Mutations in a minibinder modelled against DNA polymerase III subunit chi

The target was DNA polymerase III subunit chi from Verticiella, possibly a single domain of it, with the sequence: MADVHFSFNAPDRLLTACHLAAAHYREGGRLAVYCSDKRRLHAYNRLLWEYERGAFVPHLPAADPLAERTPIVLYDSPPPAEARIVLNLDDACVPEAQAYERILEVVGGGDAERERARRRWRDYQQAGHTIHRQDIANAE

The starting design was a 67-residue minibinder with the sequence: QSLDEYFEELEEERMEKYKRFARERLGDDDEEEREELIEMFEENFRRFVRERKREVEEEEDEDEDDQ

Computed backbone of the complex, before any changes:
């Protein structure tokens, strides 16, 4: 069983994910970012470099030999259980979600993203995970 | 601002922070691993630049000068 945190009303899923990764780094934490869609994961990597002037989010793809020396690691396959906290950028739920302590979900703008997020919510709930929610639009 | 100037400014600002991070994370005891980590950050940045330039070129690739 994992604690699944849904951040909803995000204007942009990937941009919000950058802010979450930055917050995690500033708190001294580690974060695995998962997305089986390689194109989307590459877009996220690019955004981490340029999303905000002055931002600093040390990160590497999991394929790099020293990736685990960085707090943020990008995975195109399910992260190892040692990751504990997974930020999901995939369309589907994180596979074997019960292996992790916490899953971070972002609901981006647009009807298709909201519908896919609603399906993920239902699937996590039916699998017995605890769901937490946060309205990102009011946090700004 | 040209695209090259943008990436040069971004690289300068980002890479100094990444080098500092590598020094702080690995300290003085593992210079070889620290340099390897810095090289990985640099390669990740170069990949990002290549991909971003490719995206811009694809958006404007149908504009041919004097063809």
């Amino acid at each position: 069983m994992a604690d699944v945190h849904f951040s909803f009303n995000a204007p942009d899923r990937l941009l919000t994910a950058c802010h979450l990764a930055a917050a995690h780094y500033r708190e001294g934490g580690r974060l695995a970012v998962y997305c089986s869609d390689k194109r989307r994961l590459h877009a996220y990597n690019r955004l981490l470099w340029e999303y905000e002037r002055g931002a600093f989010v040390p990160h590497l793809p999991a394929a790099d030999p020293l990736a685990e020396r960085t707090p943020i690691v990008l995975y195109d396959s399910p992260p190892p259980a040692e990751a504990r906290i997974v930020l999901n950028l995939d369309d589907a739920c994180v596979p074997e979600a019960q292996a992790y302590e916490r899953i971070l979900e972002v609901v981006g703008g647009g009807d298709a993203e909201r519908e896919r997020a609603r399906r993920r919510w239902r699937d996590y709930q039916q699998a017995g995970h605890t769901i937490h929610r946060q309205d990102i639009a009011n946090a700004e | 601002q040209s695209l090259d100037e943008y990436f040069e400014e971004l690289e300068e600002e980002r890479m100094e922070k990444y080098k500092r991070f590598a020094r702080e994370r690995l300290g003085d005891d593992d210079e070889e691993e620290r340099e390897e980590l810095i090289e990985m950050f640099e390669e990740n940045f170069r990949r990002f630049v290549r991909e971003r330039k490719r995206e811009v070129e694809e958006e404007e690739d149908e504009d041919e000068d004097d063809q």

The site on the target comprised a helix bearing Asn45, Arg46, Trp49 and Glu50, a loop through Phe56 and Pro58, a short strand containing His59 and Leu60, and a further stretch bearing Leu66, Arg69 and Thr70. The binder met this surface with two helices joined by a loop. All structures and changes in binding described here were predicted by computation, and none was confirmed by measurement. Each candidate was built from, and compared with, the best design up to that point, termed the parent.

Phe41Met, in the binder's second helix, likely disfavored complex formation. Phe41 had packed against target Leu60 and Thr70, whereas the methionine candidate could not be placed on the target with confidence. Methionine is also hydrophobic, but its flexible chain may have filled this space less well than a flat, rigid ring. The starting design remained the parent.

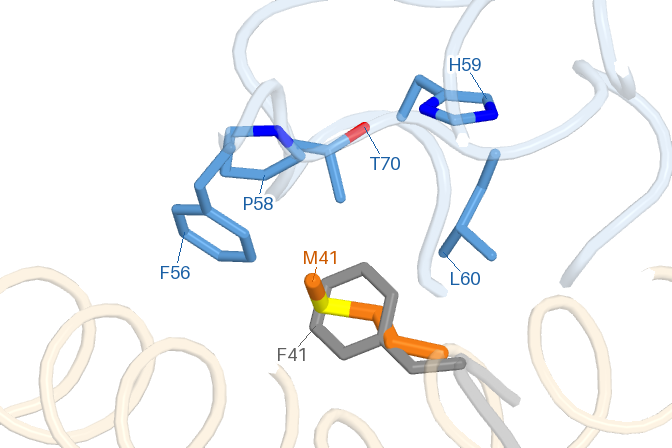
Phe41Met near target Leu60 and Thr70, with the old side chain in gray, the new one in orange and target residues in blue. Each close-up shows one of several predicted models, with close polar atoms joined by dashes; some don't hold up in repeat predictions, and the text doesn't count them.

Arg25Glu and Phe48Thr together gave an improvement in predicted affinity over the parent. Arg25, in the first helix, had hydrogen-bonded to the backbone of target Arg69 but lay close to the like charge of target Arg30. Glu25 only grazed Arg69, and the charge reversal plausibly relieved that repulsion. In the second helix, Thr48 kept the packing of Phe48 against target Arg46 and Trp49 but no longer reached Glu50. Elsewhere, binder Glu13 gained a hydrogen bond to the backbone of target Gly54, while binder Asn44 lost its bond to target His59 and binder Arg52 its salt bridge to target Glu50. Neither mutation could be credited alone, and both were carried forward.

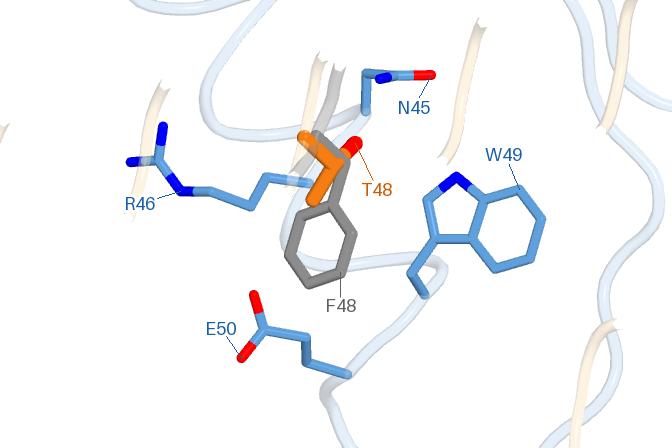
Phe48Thr beside target Asn45, Arg46, Trp49 and Glu50.

Under Leu10Phe and Glu51Leu, binding to the target was predicted to be severely impaired. Leu10, in the first helix, had lightly touched target Trp49 and Glu50, and Glu51, in the second, had formed a salt bridge with target Arg46. No reliable model of the complex emerged. The added bulk at position 10, the missing charge at position 51 or both could have been responsible, and the pair was discarded.

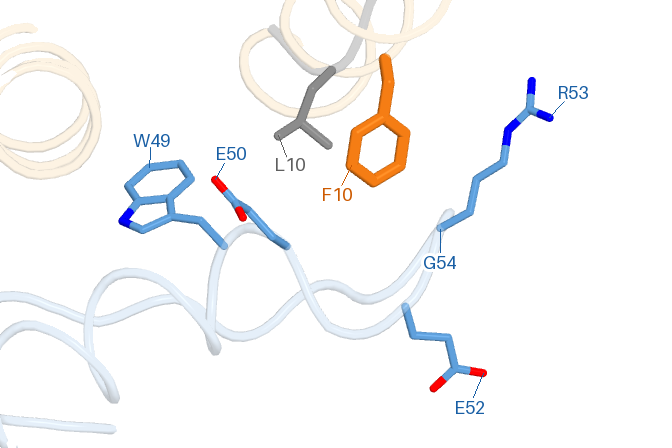
Leu10Phe near target Trp49, Glu50 and Arg53.

Once Tyr6Phe and Glu25Leu were made, the binder was expected to grip the target far more loosely than the parent did. Tyr6, early in the first helix, had hydrogen-bonded to target Glu50, which phenylalanine cannot do for lack of a hydroxyl group. Leu25 removed a negative charge from the vicinity of target Arg69. The binder's placement became uncertain, so the new contacts could not be assessed, and neither mutation was kept.

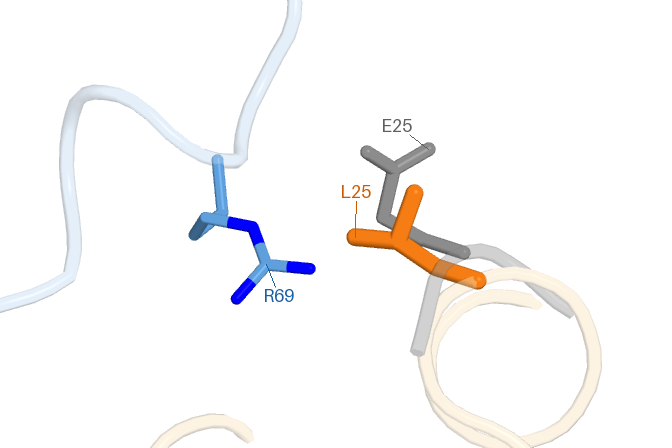
Glu25Leu beside target Arg69.

Leu10Ile with Glu55Thr likely disfavored complex formation to a large degree. Isoleucine changed the shape of a side chain at the edge of target Trp49 and Glu50, while threonine removed a salt bridge from the binder's second helix to target Arg46. Both new residues are beta-branched and suit helices less well than those they replaced, which may have added to the cost. This candidate also lacked a dependable bound model, and the parent was unchanged.

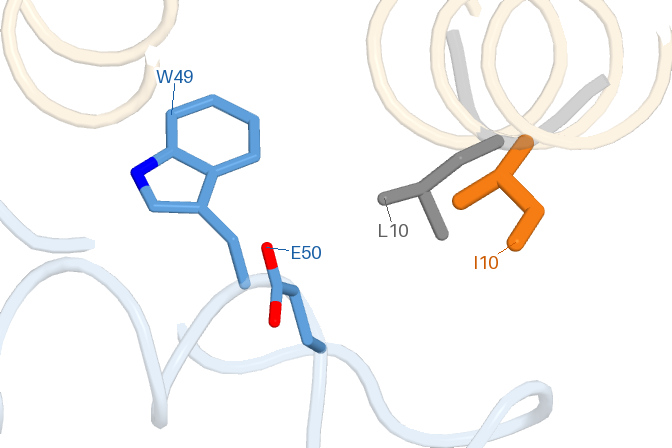
Leu10Ile near target Trp49 and Glu50.

With Leu26Phe, in the loop between the binder's helices, predicted affinity rose above that of the parent. Both leucine and phenylalanine packed against target Arg69, but an aromatic ring offers an arginine a broader face and a possible cation–pi interaction. Binder Leu10 also came to pack on target Glu50, binder Tyr18 packed on target His59, and binder Glu13 formed a salt bridge with target Arg53. Packing was lost between binder Glu33 and target Leu66 and between binder Thr48 and target Trp49. The benefit may therefore have included a resettling of the whole interface. This candidate became the parent.

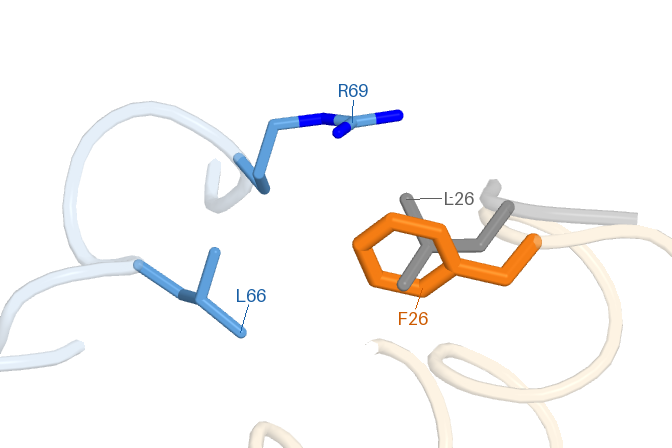
Leu26Phe with target Leu66 and Arg69.

Modelled binding to the target was impaired under Asn44Asp, in the second helix. Asp44 kept the hydrogen bond of Asn44 to target Asn45 and added one to Trp49. However, binder Tyr18 lost its hydrogen bond to target His59, binder Glu13 its salt bridge to target Arg53, and binder Glu25 its packing on target Arg69. Placing a charge beside the hydrophobic part of the site may have cost more than the new bond returned. Asn44 was retained.

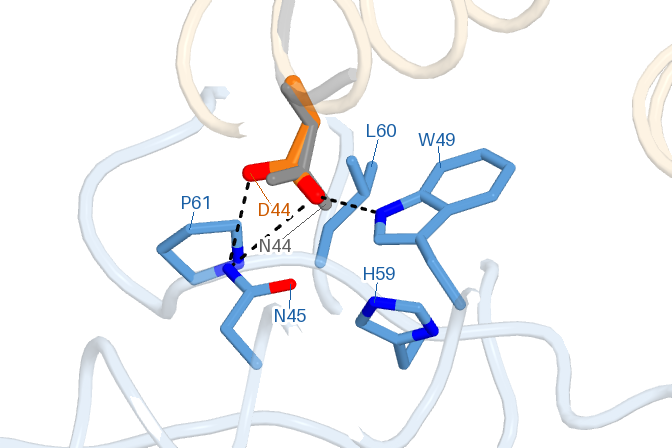
Asn44Asp among target Asn45, Trp49, His59 and Leu60.

With Glu25Val and Glu33Asp in place, the binder was predicted to hold the target much less tightly than the parent did. Glu25 by now both packed on target Arg69 and formed a salt bridge with it, and valine preserved only the packing. Glu33, in the second helix, had brushed target Leu66 and Arg69, whereas the shorter aspartate brushed only Leu66. Binder Arg52 regained its salt bridge to target Glu50, but binder Tyr6 lost hold of that residue and binder Tyr18 lost its bond to target His59. Withdrawal of negative charge from Arg69 was a plausible cause, although the mutations were not separated. Both were dropped.

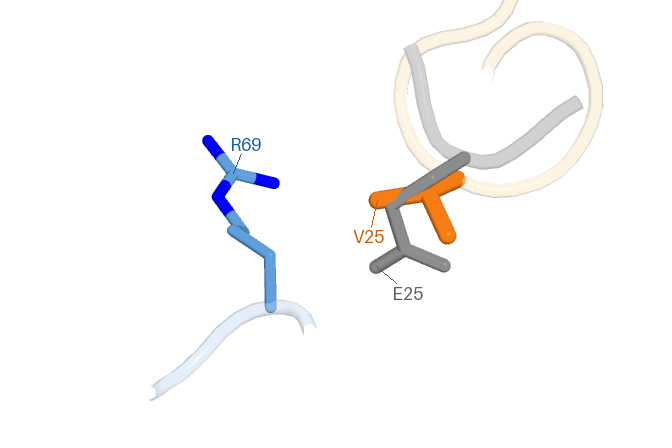
Glu25Val next to target Arg69.

The combination of Leu10Tyr and Glu33Ser was likely to disfavor complex formation strongly. Tyr10 packed on target Glu50 as leucine had, but binder Tyr6, a helical turn away, lost its hydrogen bond and packing there, perhaps displaced by the larger neighbor. Ser33 stayed in faint contact with target Leu66 and fell short of Arg69. Binder Phe26 gained packing on Leu66, while the bond from binder Tyr18 to target His59 disappeared. The parent was kept.

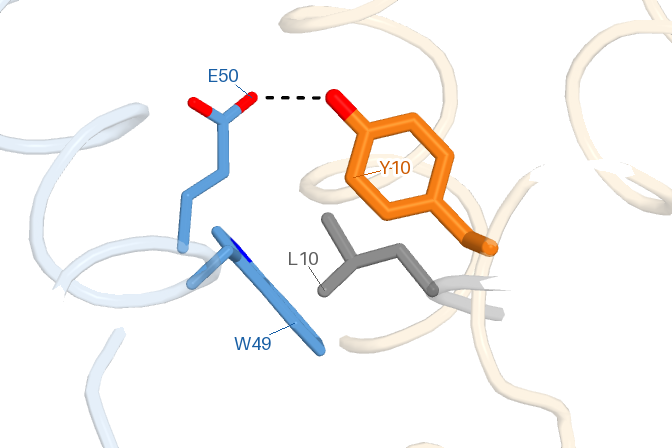
Leu10Tyr alongside target Trp49 and Glu50.

Arg14Val, in the first helix, produced a steep decline in computed affinity from the parent. Arg14 had packed on target Trp49 and hydrogen-bonded to the backbone of Trp49 and Glu52. Valine kept the packing but had no polar tip to offer the backbone. Although binder Thr48 regained contact with Trp49, binder Tyr6 and Leu10 stopped packing on target Glu50, as did binder Tyr18 on target His59. The result suggested that a long hydrogen-bond donor here helped to seat the helix, and valine was not adopted.

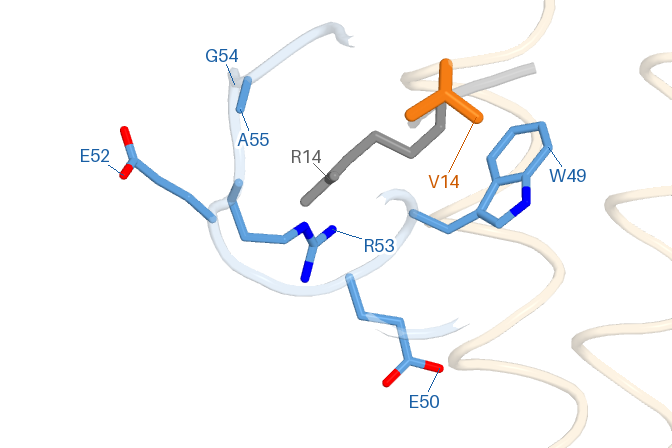
Arg14Val facing target Trp49, Glu52 and Ala55.

Under Phe26Asp, binding to the target was predicted to be impaired. The loop phenylalanine had rested against target Arg69, while aspartate made no stable contact with the target despite its complementary charge. Binder Leu37 picked up packing on Arg69, apparently without making up the loss. Together with the leucine result, this pointed to a preference for a broad nonpolar surface at position 26, and phenylalanine stayed.

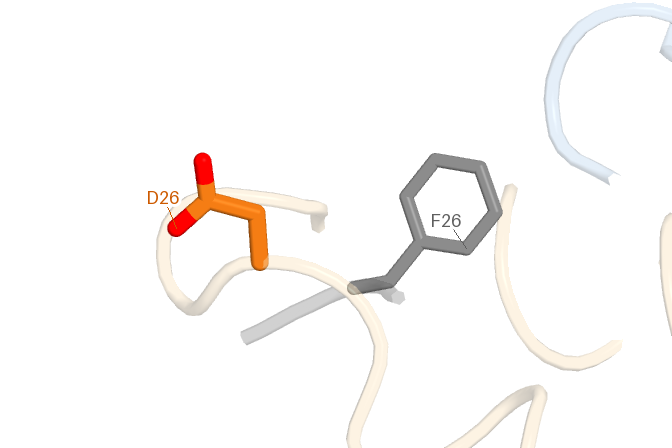
Phe26Asp, with the old binder laid onto the new pose and no target residue close enough to be drawn.

Once Arg52Gln was made in the second helix, the modelled grip on the target was far looser than the parent's. Arg52 had packed on target Arg46 in spite of their like charges. Gln52 instead packed on and hydrogen-bonded to target Glu50, and binder Glu51 gained a bond to target His42. Meanwhile binder Tyr6 and Leu10 both lost their contacts with Glu50. Glutamine may have competed with the first helix for that residue, outweighing any relief of repulsion. Arg52 was retained.

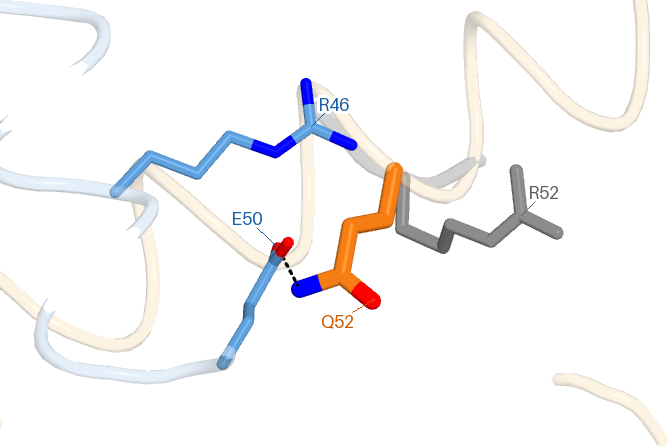
Arg52Gln with target Arg46 and Glu50, the old binder laid onto the new pose.

Lys17Asp, in the first helix, likely left complex formation essentially unaffected. Lys17 had packed on target Phe56 and hydrogen-bonded to the backbone of Gly54. Aspartate kept the packing and lost the bond, which suggested that neither that bond nor the positive charge contributed much. With no predicted advantage, the candidate did not replace the parent.

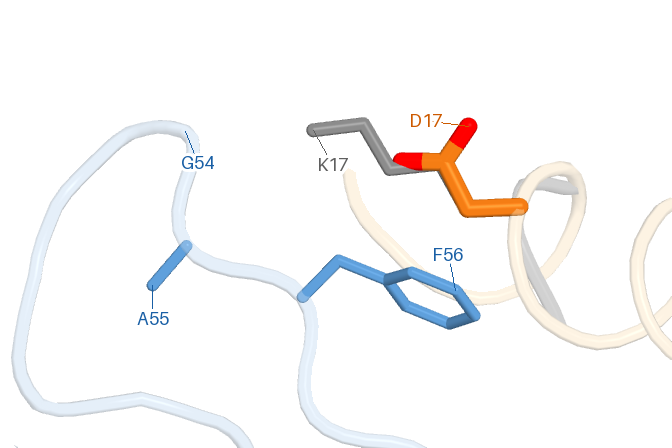
Lys17Asp beside target Gly54, Ala55 and Phe56.

Predicted affinity with Arg14Lys showed an improvement over the parent. Lysine still packed on target Trp49, but its hydrogen bonds went to the backbone of target Tyr51 and Ala55, where those of arginine had gone to Trp49 and Glu52. Binder Glu13 lost its salt bridge to target Arg53. Unlike valine, lysine preserved a long chain with a positive tip, and its compact amino group may have fitted the backbone carbonyls of this loop better. The mutation was carried forward.

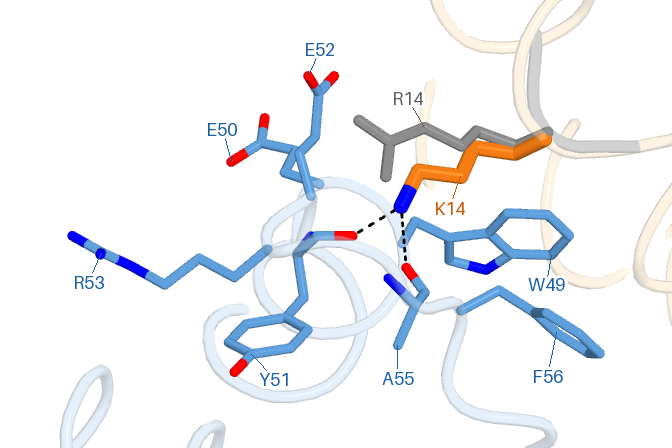
Arg14Lys with target Trp49, Tyr51, Glu52 and Ala55.

Under Tyr18Ile and Phe41Leu, computed binding to the target was impaired. Tyr18, in the first helix, had packed on target Trp49 and along Phe56 to His59, with hydrogen bonds to His59 and the Val57 backbone. Isoleucine touched only Trp49 and Phe56 and made neither bond. Leu41 kept contact with target Leu60 but exchanged Thr70 for Trp49. New contacts from binder Glu13, Leu37 and Asn44 were accompanied by the loss of binder Tyr6 from target Glu50 and of binder Leu10 from Trp49. The smaller side chains probably covered the center of the site less well, and neither was kept.

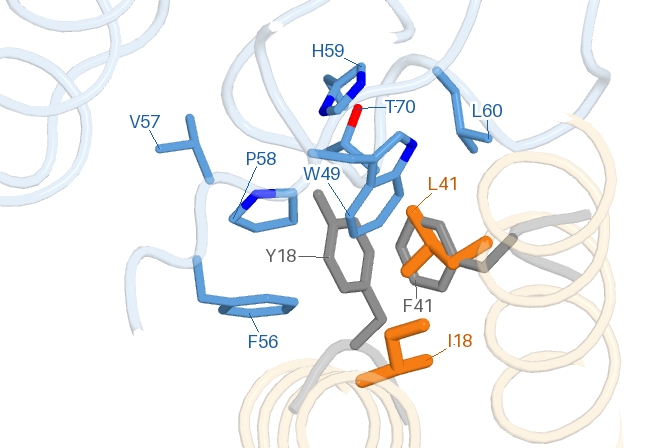
Tyr18Ile and Phe41Leu against target Trp49, Phe56, Pro58, His59, Leu60 and Thr70.

After Phe21Trp and Phe41Leu were introduced, the binder was expected to grip the target much more loosely than the parent did. Phe21, in the first helix, had packed on target Phe56, Pro58, Thr70 and Pro71. Tryptophan reached target Tyr25 but left Pro71, and Leu41 shifted from Thr70 toward target Trp49 and Phe56. Binder Lys17 and Glu33 gained some packing, but binder Leu10 and Met15 came away from Trp49, and binder Tyr18 lost its bond to the target Val57 backbone. Enlarging one side chain while shrinking the other may have disturbed the seating of the first helix. The pair was discarded.

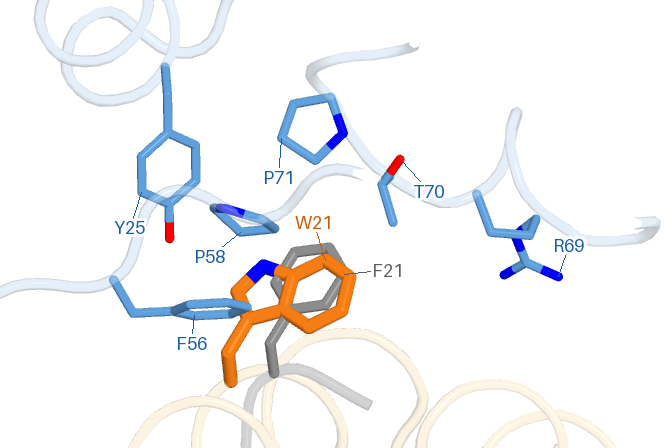
Phe21Trp among target Tyr25, Phe56, Pro58, Thr70 and Pro71.

Glu9Gln with Phe45Leu likely disfavored complex formation by a wide margin. Glu9, in the first helix, had made no lasting target contact, whereas Gln9 hydrogen-bonded to target Arg53. Leu45, in the second helix, packed on target Trp49 as phenylalanine had. Binder Phe41 and Thr48 also came to pack on Trp49, and binder Lys14 on target Glu50, but binder Leu10 left Trp49 and binder Tyr6 lost its hold on Glu50. The contacts at the mutated positions did not themselves explain the decline, which may have reflected this rearrangement. The parent was unchanged.

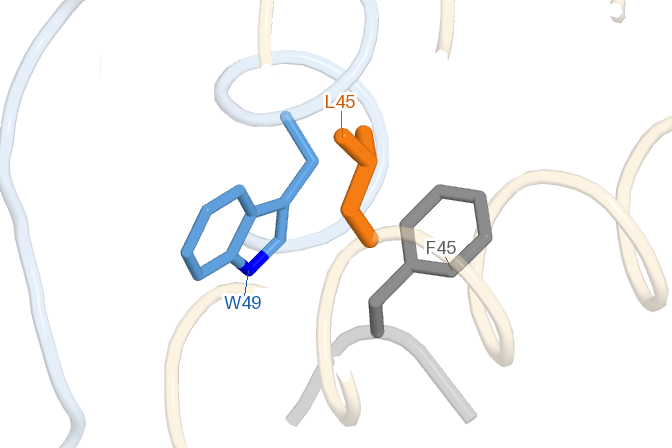
Phe45Leu against target Trp49.

Phe21Trp alone gave a decline in predicted affinity from the parent. Tryptophan kept the packing on target Phe56, Pro58, Thr70 and Pro71 and added Tyr25. Binder Lys17 gained contact with target Gly54, while binder Leu10 again lost target Trp49. The larger ring may have nudged the first helix out of position, though the contacts did not establish this. The decline was smaller than with Phe41Leu present, implying that the leucine had carried a cost of its own in that pair. Phe21 was retained.

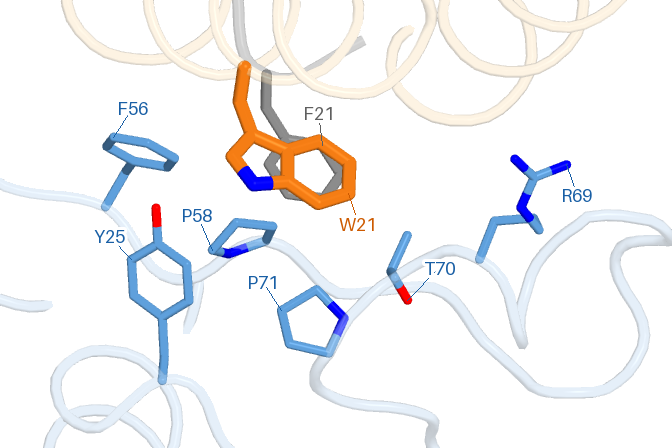
Phe21Trp near target Tyr25, Phe56, Pro58, Thr70 and Pro71.

The best design overall carried Arg14Lys, Arg25Glu, Leu26Phe and Phe48Thr. It was predicted to bind far better than the starting design, and its interface was modelled with confidence. Its sequence was: QSLDEYFEELEEEKMEKYKRFAREEFGDDDEEEREELIEMFEENFRRTVRERKREVEEEEDEDEDDQ

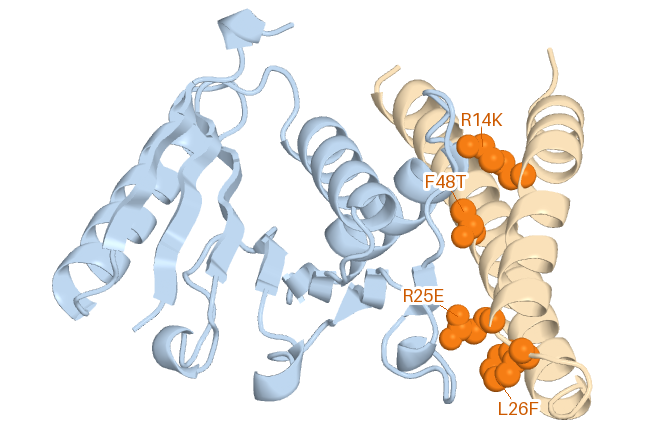
The whole final complex, with the target in pale blue, the binder in pale orange and the side chains that differ from the start as orange spheres.

Overall, the predictions favored an aromatic center on the binder: Tyr18 packing and hydrogen-bonding along target Phe56 to His59, Phe21 over target Phe56 and Pro58, and Phe41 on target Leu60 and Thr70. Binder Leu10, Met15 and Phe45 surrounded target Trp49, and the untested Leu37 and Met40 covered target Leu66. Position 14 favored a long, positively charged donor for the target backbone, with lysine ahead of arginine. Target Arg69 was best served by a phenylalanine at binder position 26, and it formed salt bridges with binder Glu25 and Glu33 in the final model. Binder Thr48 hydrogen-bonded to target Asn45, although its benefit was never separated from that of Glu25. Position 17 tolerated a charge reversal.

The predictions argued against methionine or leucine at binder position 41, tryptophan at 21, aspartate at 26 or 44, valine at 14 and glutamine at 52. Replacements of Leu10, Tyr18, Glu25, Glu33 and Phe45 also fared poorly, but were tested only in pairs. Many of the weakest candidates lost contact between binder Tyr6 and target Glu50, often through a mutation elsewhere, so the models favored preserving that anchor over adding a new hydrogen bond at its expense.